A tyrosine on one of the target's helices formed the centre of this site, with both helices of a 65-residue minibinder resting against it. The target was an antibiotic biosynthesis monooxygenase from Actinomycetota. All structures and binding outcomes described here were computed, and none was measured in an assay.

Target sequence: MQAAGVTDDSARVVTVFRSRLREDAGANGYYELTAKLDARARAMPGFVDAKTFTAADGERVTVVTFDNAEHQRAWGQDPEHREAQRRGREEFYSEYSISVCEERHRGVFRRG

Starting binder sequence: RSLREILRRTIEDIERTIRKLEERARQGGSEEEARTDAADMPILRALLRDARRNLRRVERELRQQ

This is the structural model for those sequences.
Amino acid sequence: MQAAGVTDDSARVVTVFRSRLREDAGANGYYELTAKLDARARAMPGFVDAKTFTAADGERVTVVTFDNAEHQRAWGQDPEHREAQRRGREEFYSEYSISVCEERHRGVFRRG
Amino acid sequence: RSLREILRRTIEDIERTIRKLEERARQGGSEEEARTDAADMPILRALLRDARRNLRRVERELRQQ
Repeated sequence: MQAAGVTDDSARVVTVFRSRLREDAGANGYYELTAKLDARARAMPGFVDAKTFTAADGERVTVVTFDNAEHQRAWGQDPEHREAQRRGREEFYSEYSISVCEERHRGVFRRG
Repeated sequence: RSLREILRRTIEDIERTIRKLEERARQGGSEEEARTDAADMPILRALLRDARRNLRRVERELRQQ
């Protein structure tokens, strides 16, 4: 019998990070830091994909996928990643939200 | 502040960051620093391409008003 609070540890984990940048984020070093973190995430075990979108009103959305919860948790606990999150609150973002989600279903369509 | 102005600033900031890494490579440094910078550069260039594409789209839309 499964105990209360069961997750599917084999499910892919998708993180959705929505944000708005402070006007001085670039001057504070945002682009160098975000490139370092992107490169580091891509080197972590279980990394699947990451992509950032910018909306017409300036809001940014980054979607990061890891192949399972253990690997996503290792990324979330990475010391350099955690330090960057701290800097983000102080120096880069005027607002943000983060959702960490287990993927229930995945479908793909490509023409050709 | 308009999306066009946001994108122009974004492009300038990314270009400045790329120039910083290029200068650092010319000055030499540790093998670890060089490896880290080399990993960052393709990501920065992709961000720059995306920002430039978005700015062109925004400027085109403004001309059609």

In the starting model, binder Thr10, Asp13, Ile14 and Leu44 surrounded that tyrosine, target Tyr31. The binder's second helix also covered target Ala35, while salt bridges reached target Glu23, Glu32 and Lys36. Each variant was compared with the reference, meaning the best design up to that point, initially the starting sequence.

Leu3→Thr changed a residue near the binder's N-terminus that rested on target Ala56. The edit was predicted to be tolerated, and the reference stayed. Threonine still touched Ala56. Elsewhere, binder Arg9 gained a salt bridge to target Glu23, and target Tyr31 gained contact with binder Thr17 but lost its hydrogen bond to binder Thr10. A smaller side chain apparently sufficed here.

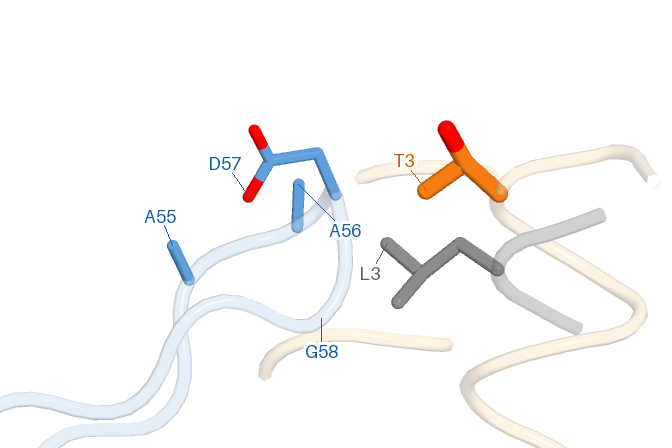
Leu3→Thr beside target Ala55, Ala56 and Asp57, with the old side chain in gray, the new one in orange and target residues in blue. The close-ups each come from a single predicted structure, whose polar contacts are dashed; the description keeps to bonds found in a majority of the models.

Asp13→Asn removed the charge from a binder residue lying against target Gly26 and Tyr31. This variant was predicted to bind worse and was set aside. It could not be placed reliably on the target, so its contacts were unknown. Because the two side chains are nearly the same size, the result suggested a role for the carboxylate.

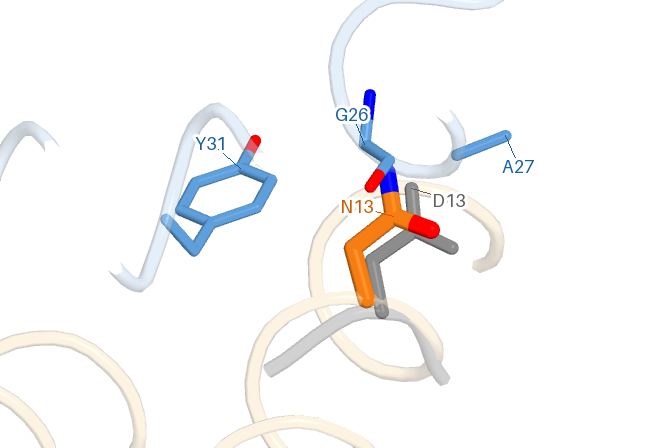
Asp13→Asn, superimposed on the reference pose, near target Gly26, Ala27 and Tyr31.

On the binder's second helix, Ile43→Tyr replaced a side chain that touched target Ala35, Asp38 and Ala39. Predicted affinity increased greatly, and the variant became the reference. The tyrosine kept Ala35 and Asp38, left Ala39, and both packed against and hydrogen-bonded to target Thr34. Binder Thr17 and Leu47 settled onto target Tyr31 as binder Thr10 lost its hold there, and binder Leu3 reached target Asp57. In this background, the benefit may have come from the wider rearrangement as much as from the ring itself.

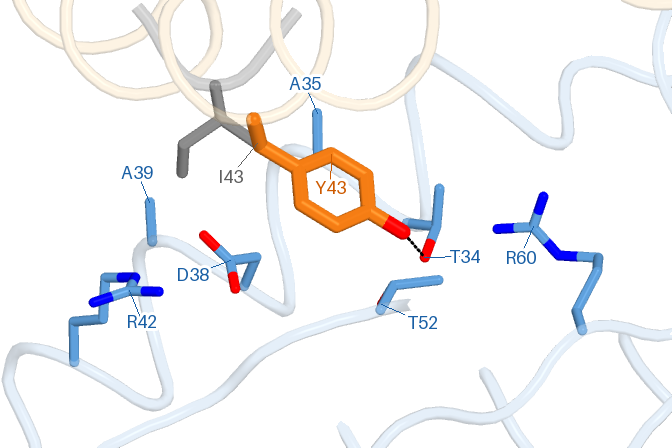
Ile43→Tyr with target Thr34, Ala35, Asp38 and Ala39.

Leu3→Phe put an aromatic ring where the binder's leucine met target Ala56 and Asp57. Predicted binding was about the same, so the edit was not adopted. The ring lay on target Ala55 and Ala56. Binder Leu21 gained contact with target Glu32, and binder Asp37 paired with target Lys36. Possibly offsetting these gains, binder Tyr43 and Asn54 lost their hydrogen bonds to target Thr34 and the Thr54 backbone, and binder Leu47 left target Thr52.

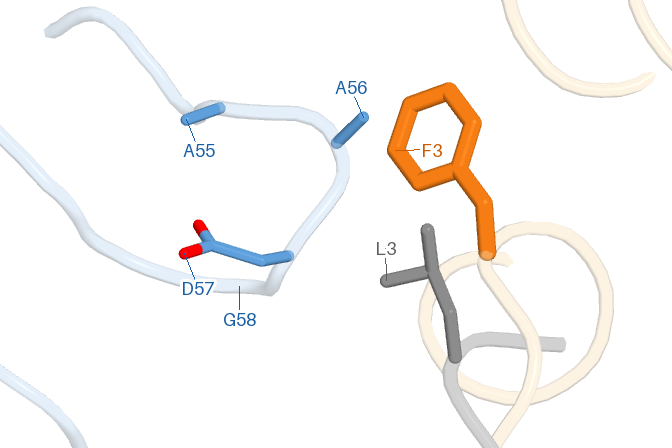
Leu3→Phe beside target residues Ala55 to Gly58.

Ile14→Val shortened a binder side chain that leaned on target Tyr31. The trim was predicted to be tolerated, without displacing the reference. Valine still reached the ring, which may explain the tolerance, although contacts with target Asp57 and Thr52 and the hydrogen bond to target Thr34 dropped away.

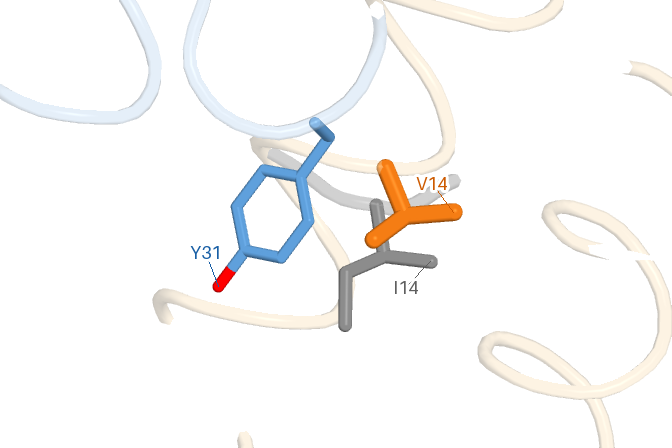
Ile14→Val next to target Tyr31.

Leu44→Met altered the binder residue that spanned target Tyr31 and Ala35. It was predicted to weaken binding, and leucine was retained. Methionine touched the same residues, so the contacts did not explain the loss. Its more flexible chain may have cost more to hold in place.

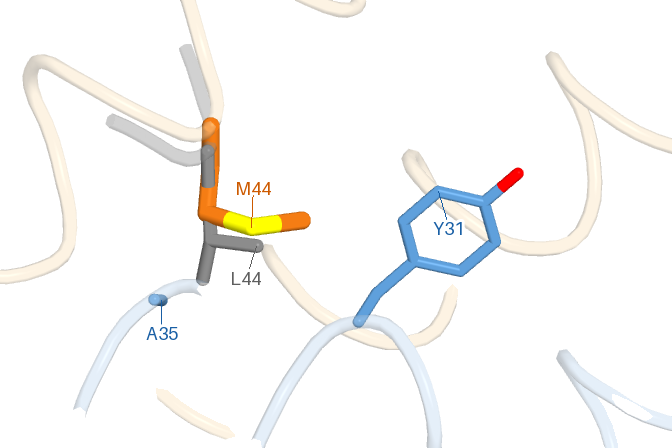
Leu44→Met against target Tyr31 and Ala35.

Arg57→Leu removed a charge late in the binder's second helix, where the arginine only grazed target Ala56. Predicted affinity was essentially unchanged, and the reference stood. Leucine made no lasting contact with the target, consistent with a position at the margin of the interface.

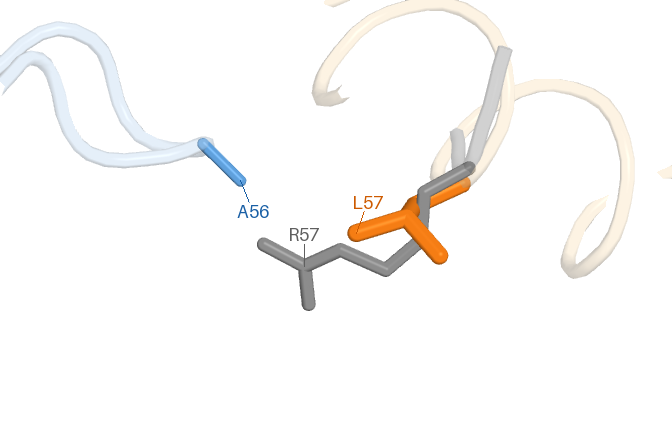
Arg57→Leu near target Ala56.

Asp13→Met placed a longer, hydrophobic side chain where the binder's aspartate met target Gly26 and Tyr31. The variant was predicted to bind much more weakly and was dropped. Methionine kept both neighbours, leaving no lost contact to blame. Together with the asparagine result, this suggested that aspartate supplied something beyond packing, perhaps a favorable charge.

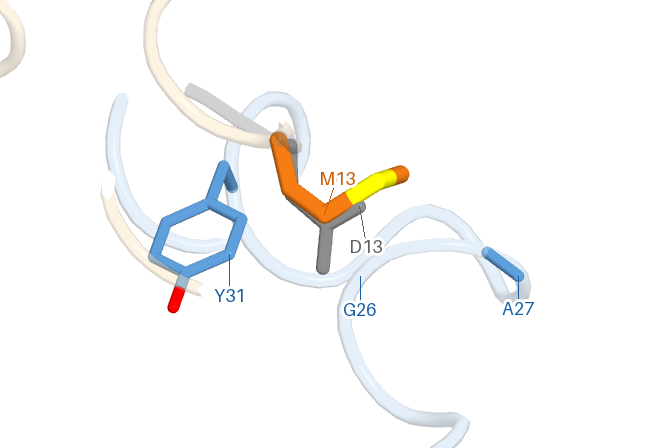
Asp13→Met with target Gly26, Ala27 and Tyr31.

Tyr43→Gln exchanged the binder's ring, which touched target Thr34, Ala35 and Asp38 and hydrogen-bonded to Thr34, for a flexible amide. This was predicted to be severely damaging, so tyrosine stayed. Glutamine held Ala35 and Asp38 but lost Thr34, and binder Leu47 came away from target Tyr31. The position probably needed more nonpolar surface than glutamine offered.

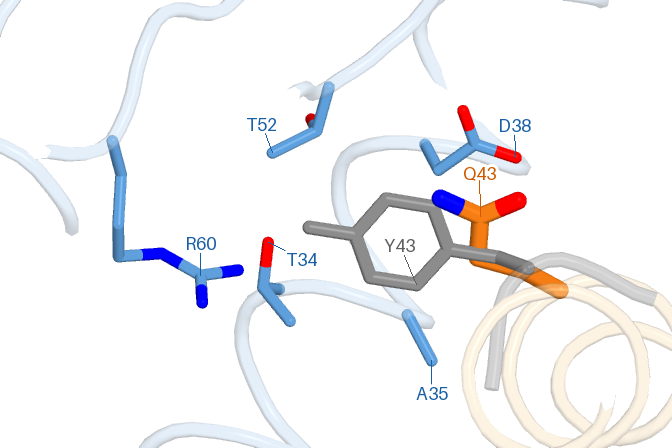
Tyr43→Gln facing target Thr34, Ala35 and Asp38.

Asp40→Ala cut back a binder residue that lay on target Ala35 and Lys36 and formed a salt bridge with the lysine. The variant was predicted to bind far more tightly and became the reference, carrying Tyr43 with it. Alanine touched only Ala35, while binder Leu21 gained contact with target Glu32. A likely explanation was that stripping water from a carboxylate beside the methyl group of Ala35 had cost more than the salt bridge returned. Alanine also favors a helix more than aspartate does.

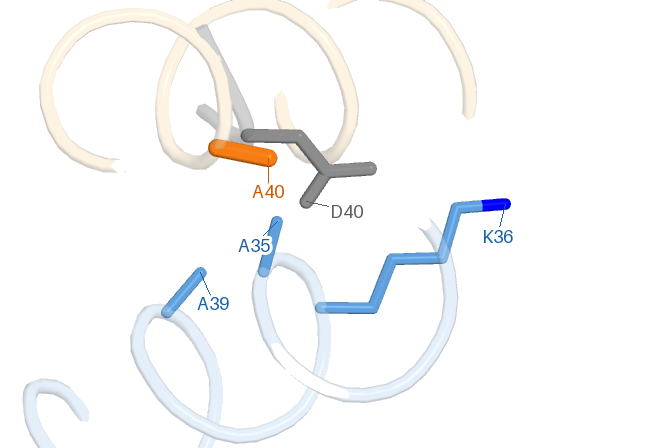
Asp40→Ala opposite target Ala35, Lys36 and Ala39.

Ala40→Thr added a branch and a hydroxyl to the binder residue now sitting on target Ala35. Predicted affinity held steady, and alanine remained in the reference. Threonine touched target Lys36 as well as Ala35. The position seemed to accept a modestly larger side chain when it was uncharged.

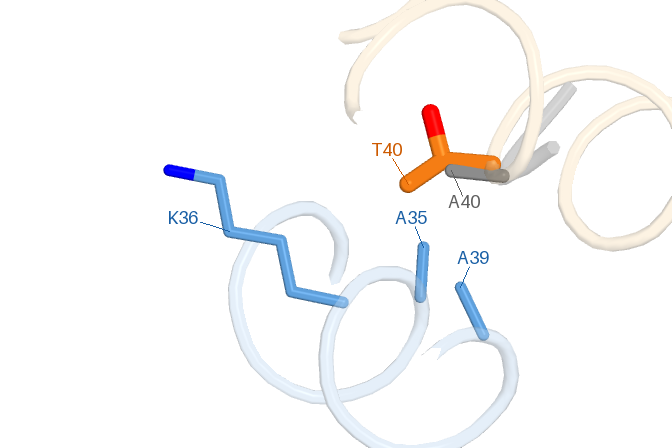
Ala40→Thr opposite target Ala35, Lys36 and Ala39.

Leu44→Met was then tried in the Ala40 background, where the binder's leucine still bridged target Tyr31 and Ala35. Predicted affinity decreased, and the edit was not kept. Methionine retained both partners, but binder Leu21 lost contact with target Glu32. A penalty in two backgrounds pointed to a preference for leucine's branched shape.

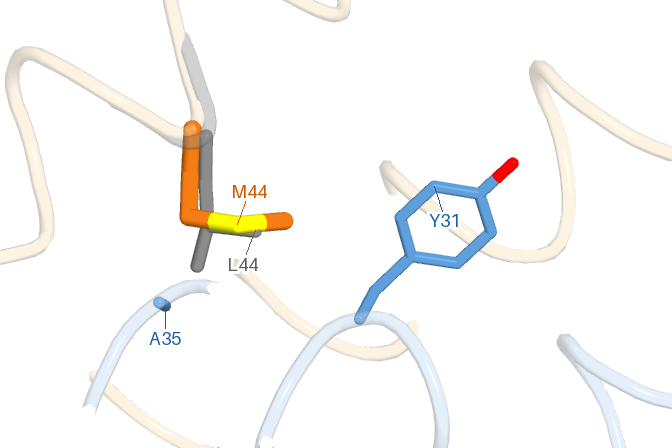
Leu44→Met in the Ala40 background, with target Tyr31 and Ala35.

Thr10→Val/Arg24→Trp changed two sites on the binder's first helix. Thr10 only brushed target Tyr31, whereas Arg24 formed a salt bridge with target Glu32 and lay near the like charge of target Lys36. The pair was predicted to weaken binding greatly and was discarded. Valine remained at the fringe of Tyr31, and tryptophan found no stable partner. Loss of the salt bridge was a plausible cause, but neither edit was tested alone.

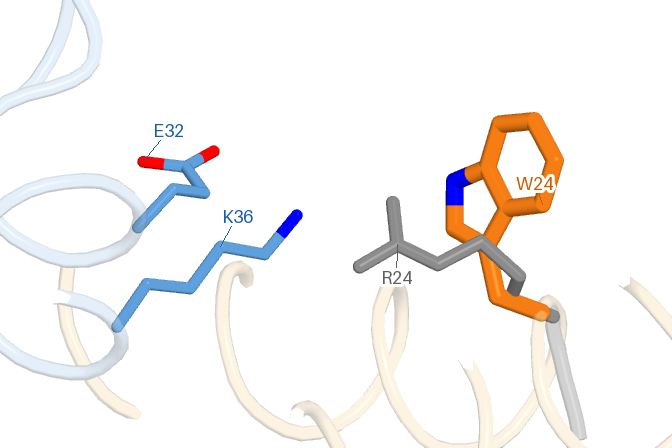
Arg24→Trp, from the double variant, near target Glu32 and Lys36.

Arg1→Met changed the binder's first residue, which had no persistent target contact in this reference. The edit was predicted to be tolerated but was not carried forward. Methionine just reached target Glu23, and a loosely held terminus probably contributed little either way.

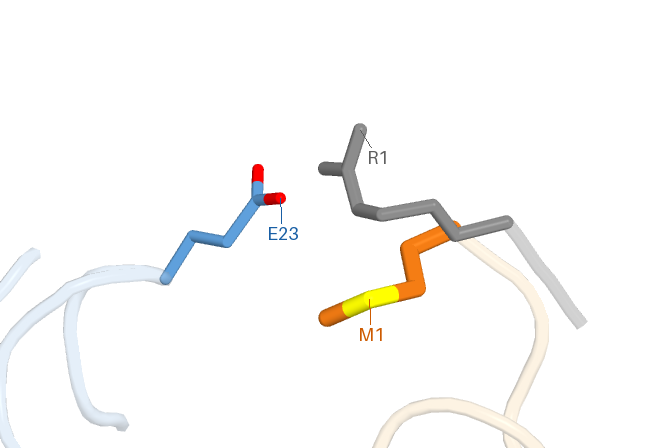
Arg1→Met near target Glu23.

Arg1→Met/Leu7→Ile combined that edit of the unengaged terminus with one at binder Leu7, which skimmed target Ala56. The variant was predicted to bind about as well as the reference, which stayed. Methionine now rested against target Glu23, while isoleucine touched Ala56 as lightly as leucine had. Both positions appeared peripheral.

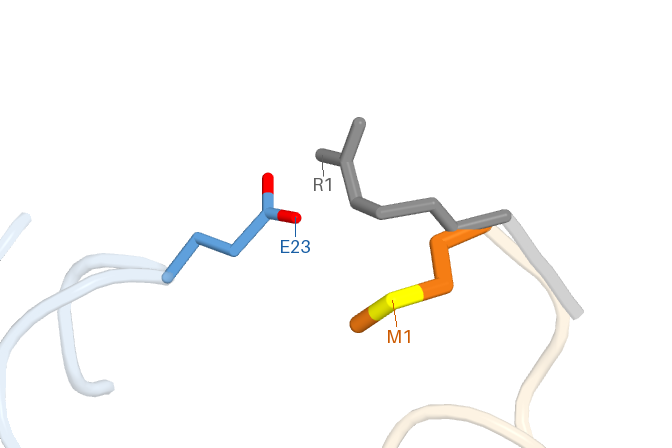
Arg1→Met, in the variant also carrying Leu7→Ile, beside target Glu23.

Lys20→Gly deleted a binder side chain that lay along target Glu32 and formed a salt bridge with it. Predicted binding hardly moved, and the reference kept its lysine. Glycine had no steady contact with the target. The bridge may have been dispensable because binder Arg24 could pair with the same glutamate.

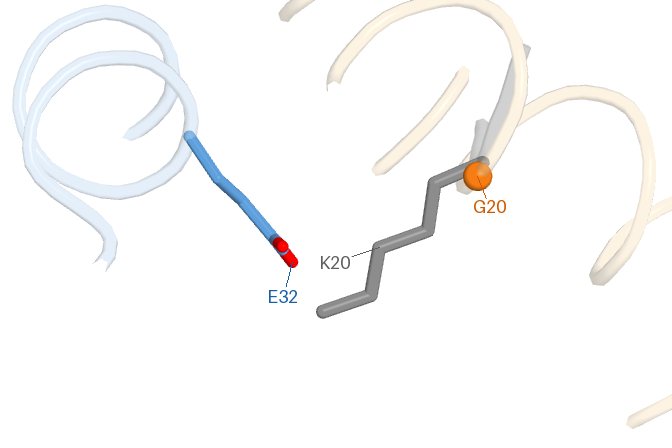
Lys20→Gly across from target Glu32.

Arg9→Tyr/Asp13→Lys replaced two charged binder residues. Arg9 had held target Glu23 through packing, a salt bridge and a hydrogen bond to its backbone, and Asp13 had touched target Gly26 and Tyr31. The combination was predicted to be damaging and was not adopted. Tyrosine made only glancing contact with target Glu23 and Ala27, while lysine kept the aspartate's neighbours and added Ala27. The loosened grip on Glu23, the charge reversal or both could have been responsible.

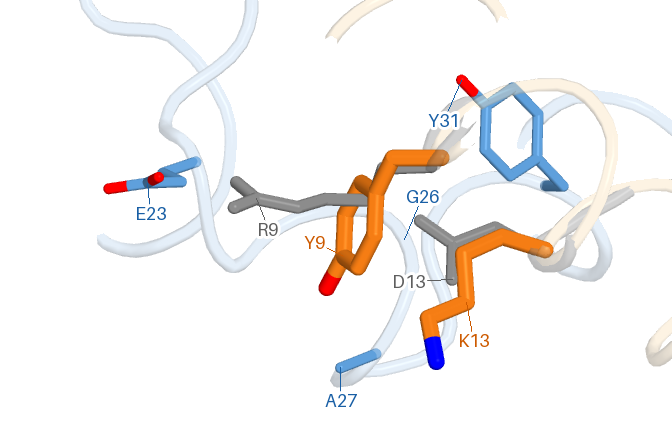
Arg9→Tyr/Asp13→Lys with target Glu23, Gly26, Ala27 and Tyr31.

Leu3→Phe/Tyr43→Ile edited both binder helices. Leu3 had rested on target Ala56 and Asp57, and Tyr43 on target Thr34, Ala35 and Asp38, with a hydrogen bond to Thr34. Together the edits were predicted to strengthen binding, and the variant became the reference. Phenylalanine covered target Ala55 and Ala56, and isoleucine covered Ala35 and Asp38. Binder Thr10 returned to target Tyr31, while binder Leu47 left target Tyr31 and Thr52, and binder Asn54 lost its hydrogen bond to the target Thr54 backbone. These contacts did not readily explain the gain. With binder Asp40 present, Phe3 had been neutral and Ile43 much poorer than tyrosine, so the effects probably depended on each other or on Ala40.

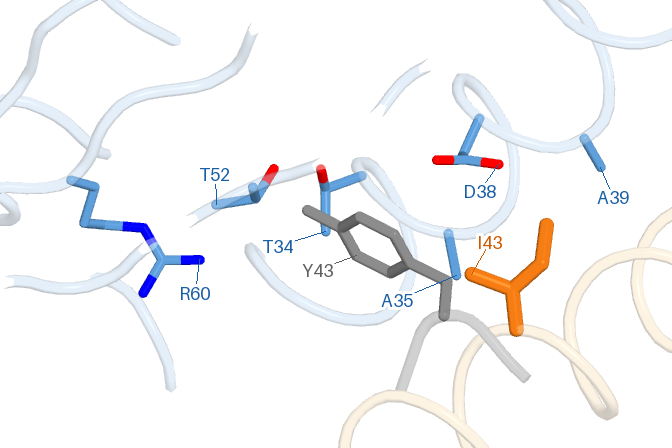
Tyr43→Ile, from the double variant, with target Thr34, Ala35, Asp38 and Ala39.

That variant was the best overall and was predicted to bind far better than the start, with a confidently modelled interface. Because position 43 had returned to isoleucine, it differed from the starting binder only by Leu3→Phe/Asp40→Ala.

Final binder sequence: RSFREILRRTIEDIERTIRKLEERARQGGSEEEARTDAAAMPILRALLRDARRNLRRVERELRQQ

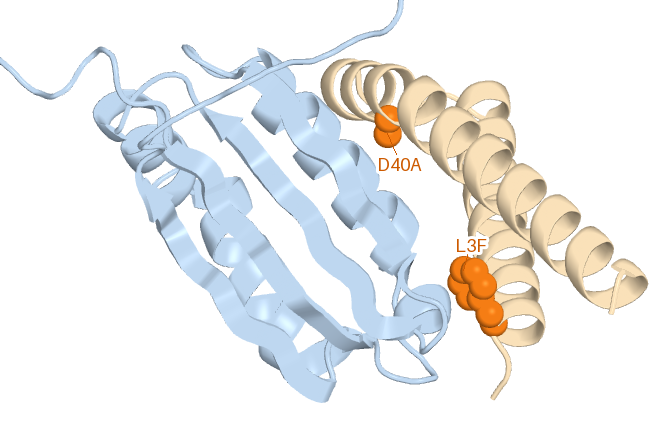
The final complex, with the target in pale blue, the binder in pale orange and the side chains that differ from the start as orange spheres.

Overall, the predictions favored a binder that covered target Tyr31 and Ala35 with mostly nonpolar side chains. At binder position 40, that meant a small, uncharged residue, alanine or threonine, even at the price of a salt bridge to target Lys36. Binder position 44 preferred leucine to methionine, and position 14 accepted isoleucine or valine. Position 43 favored substantial nonpolar surface, with tyrosine ahead in the starting background and isoleucine serving in the best design alongside binder Phe3 and Ala40.

Around that core, the predictions favored keeping binder Asp13 against target Gly26 and Tyr31, since every variant that replaced it fared worse. They also supported binder Arg9 at target Glu23 and binder Arg24 at target Glu32, though that evidence came only from paired edits. Binder positions 1, 7, 20 and 57 tolerated the changes tried, as did position 3. The choices to avoid were aspartate at 40, glutamine at 43, methionine at 44 and loss of the aspartate at 13.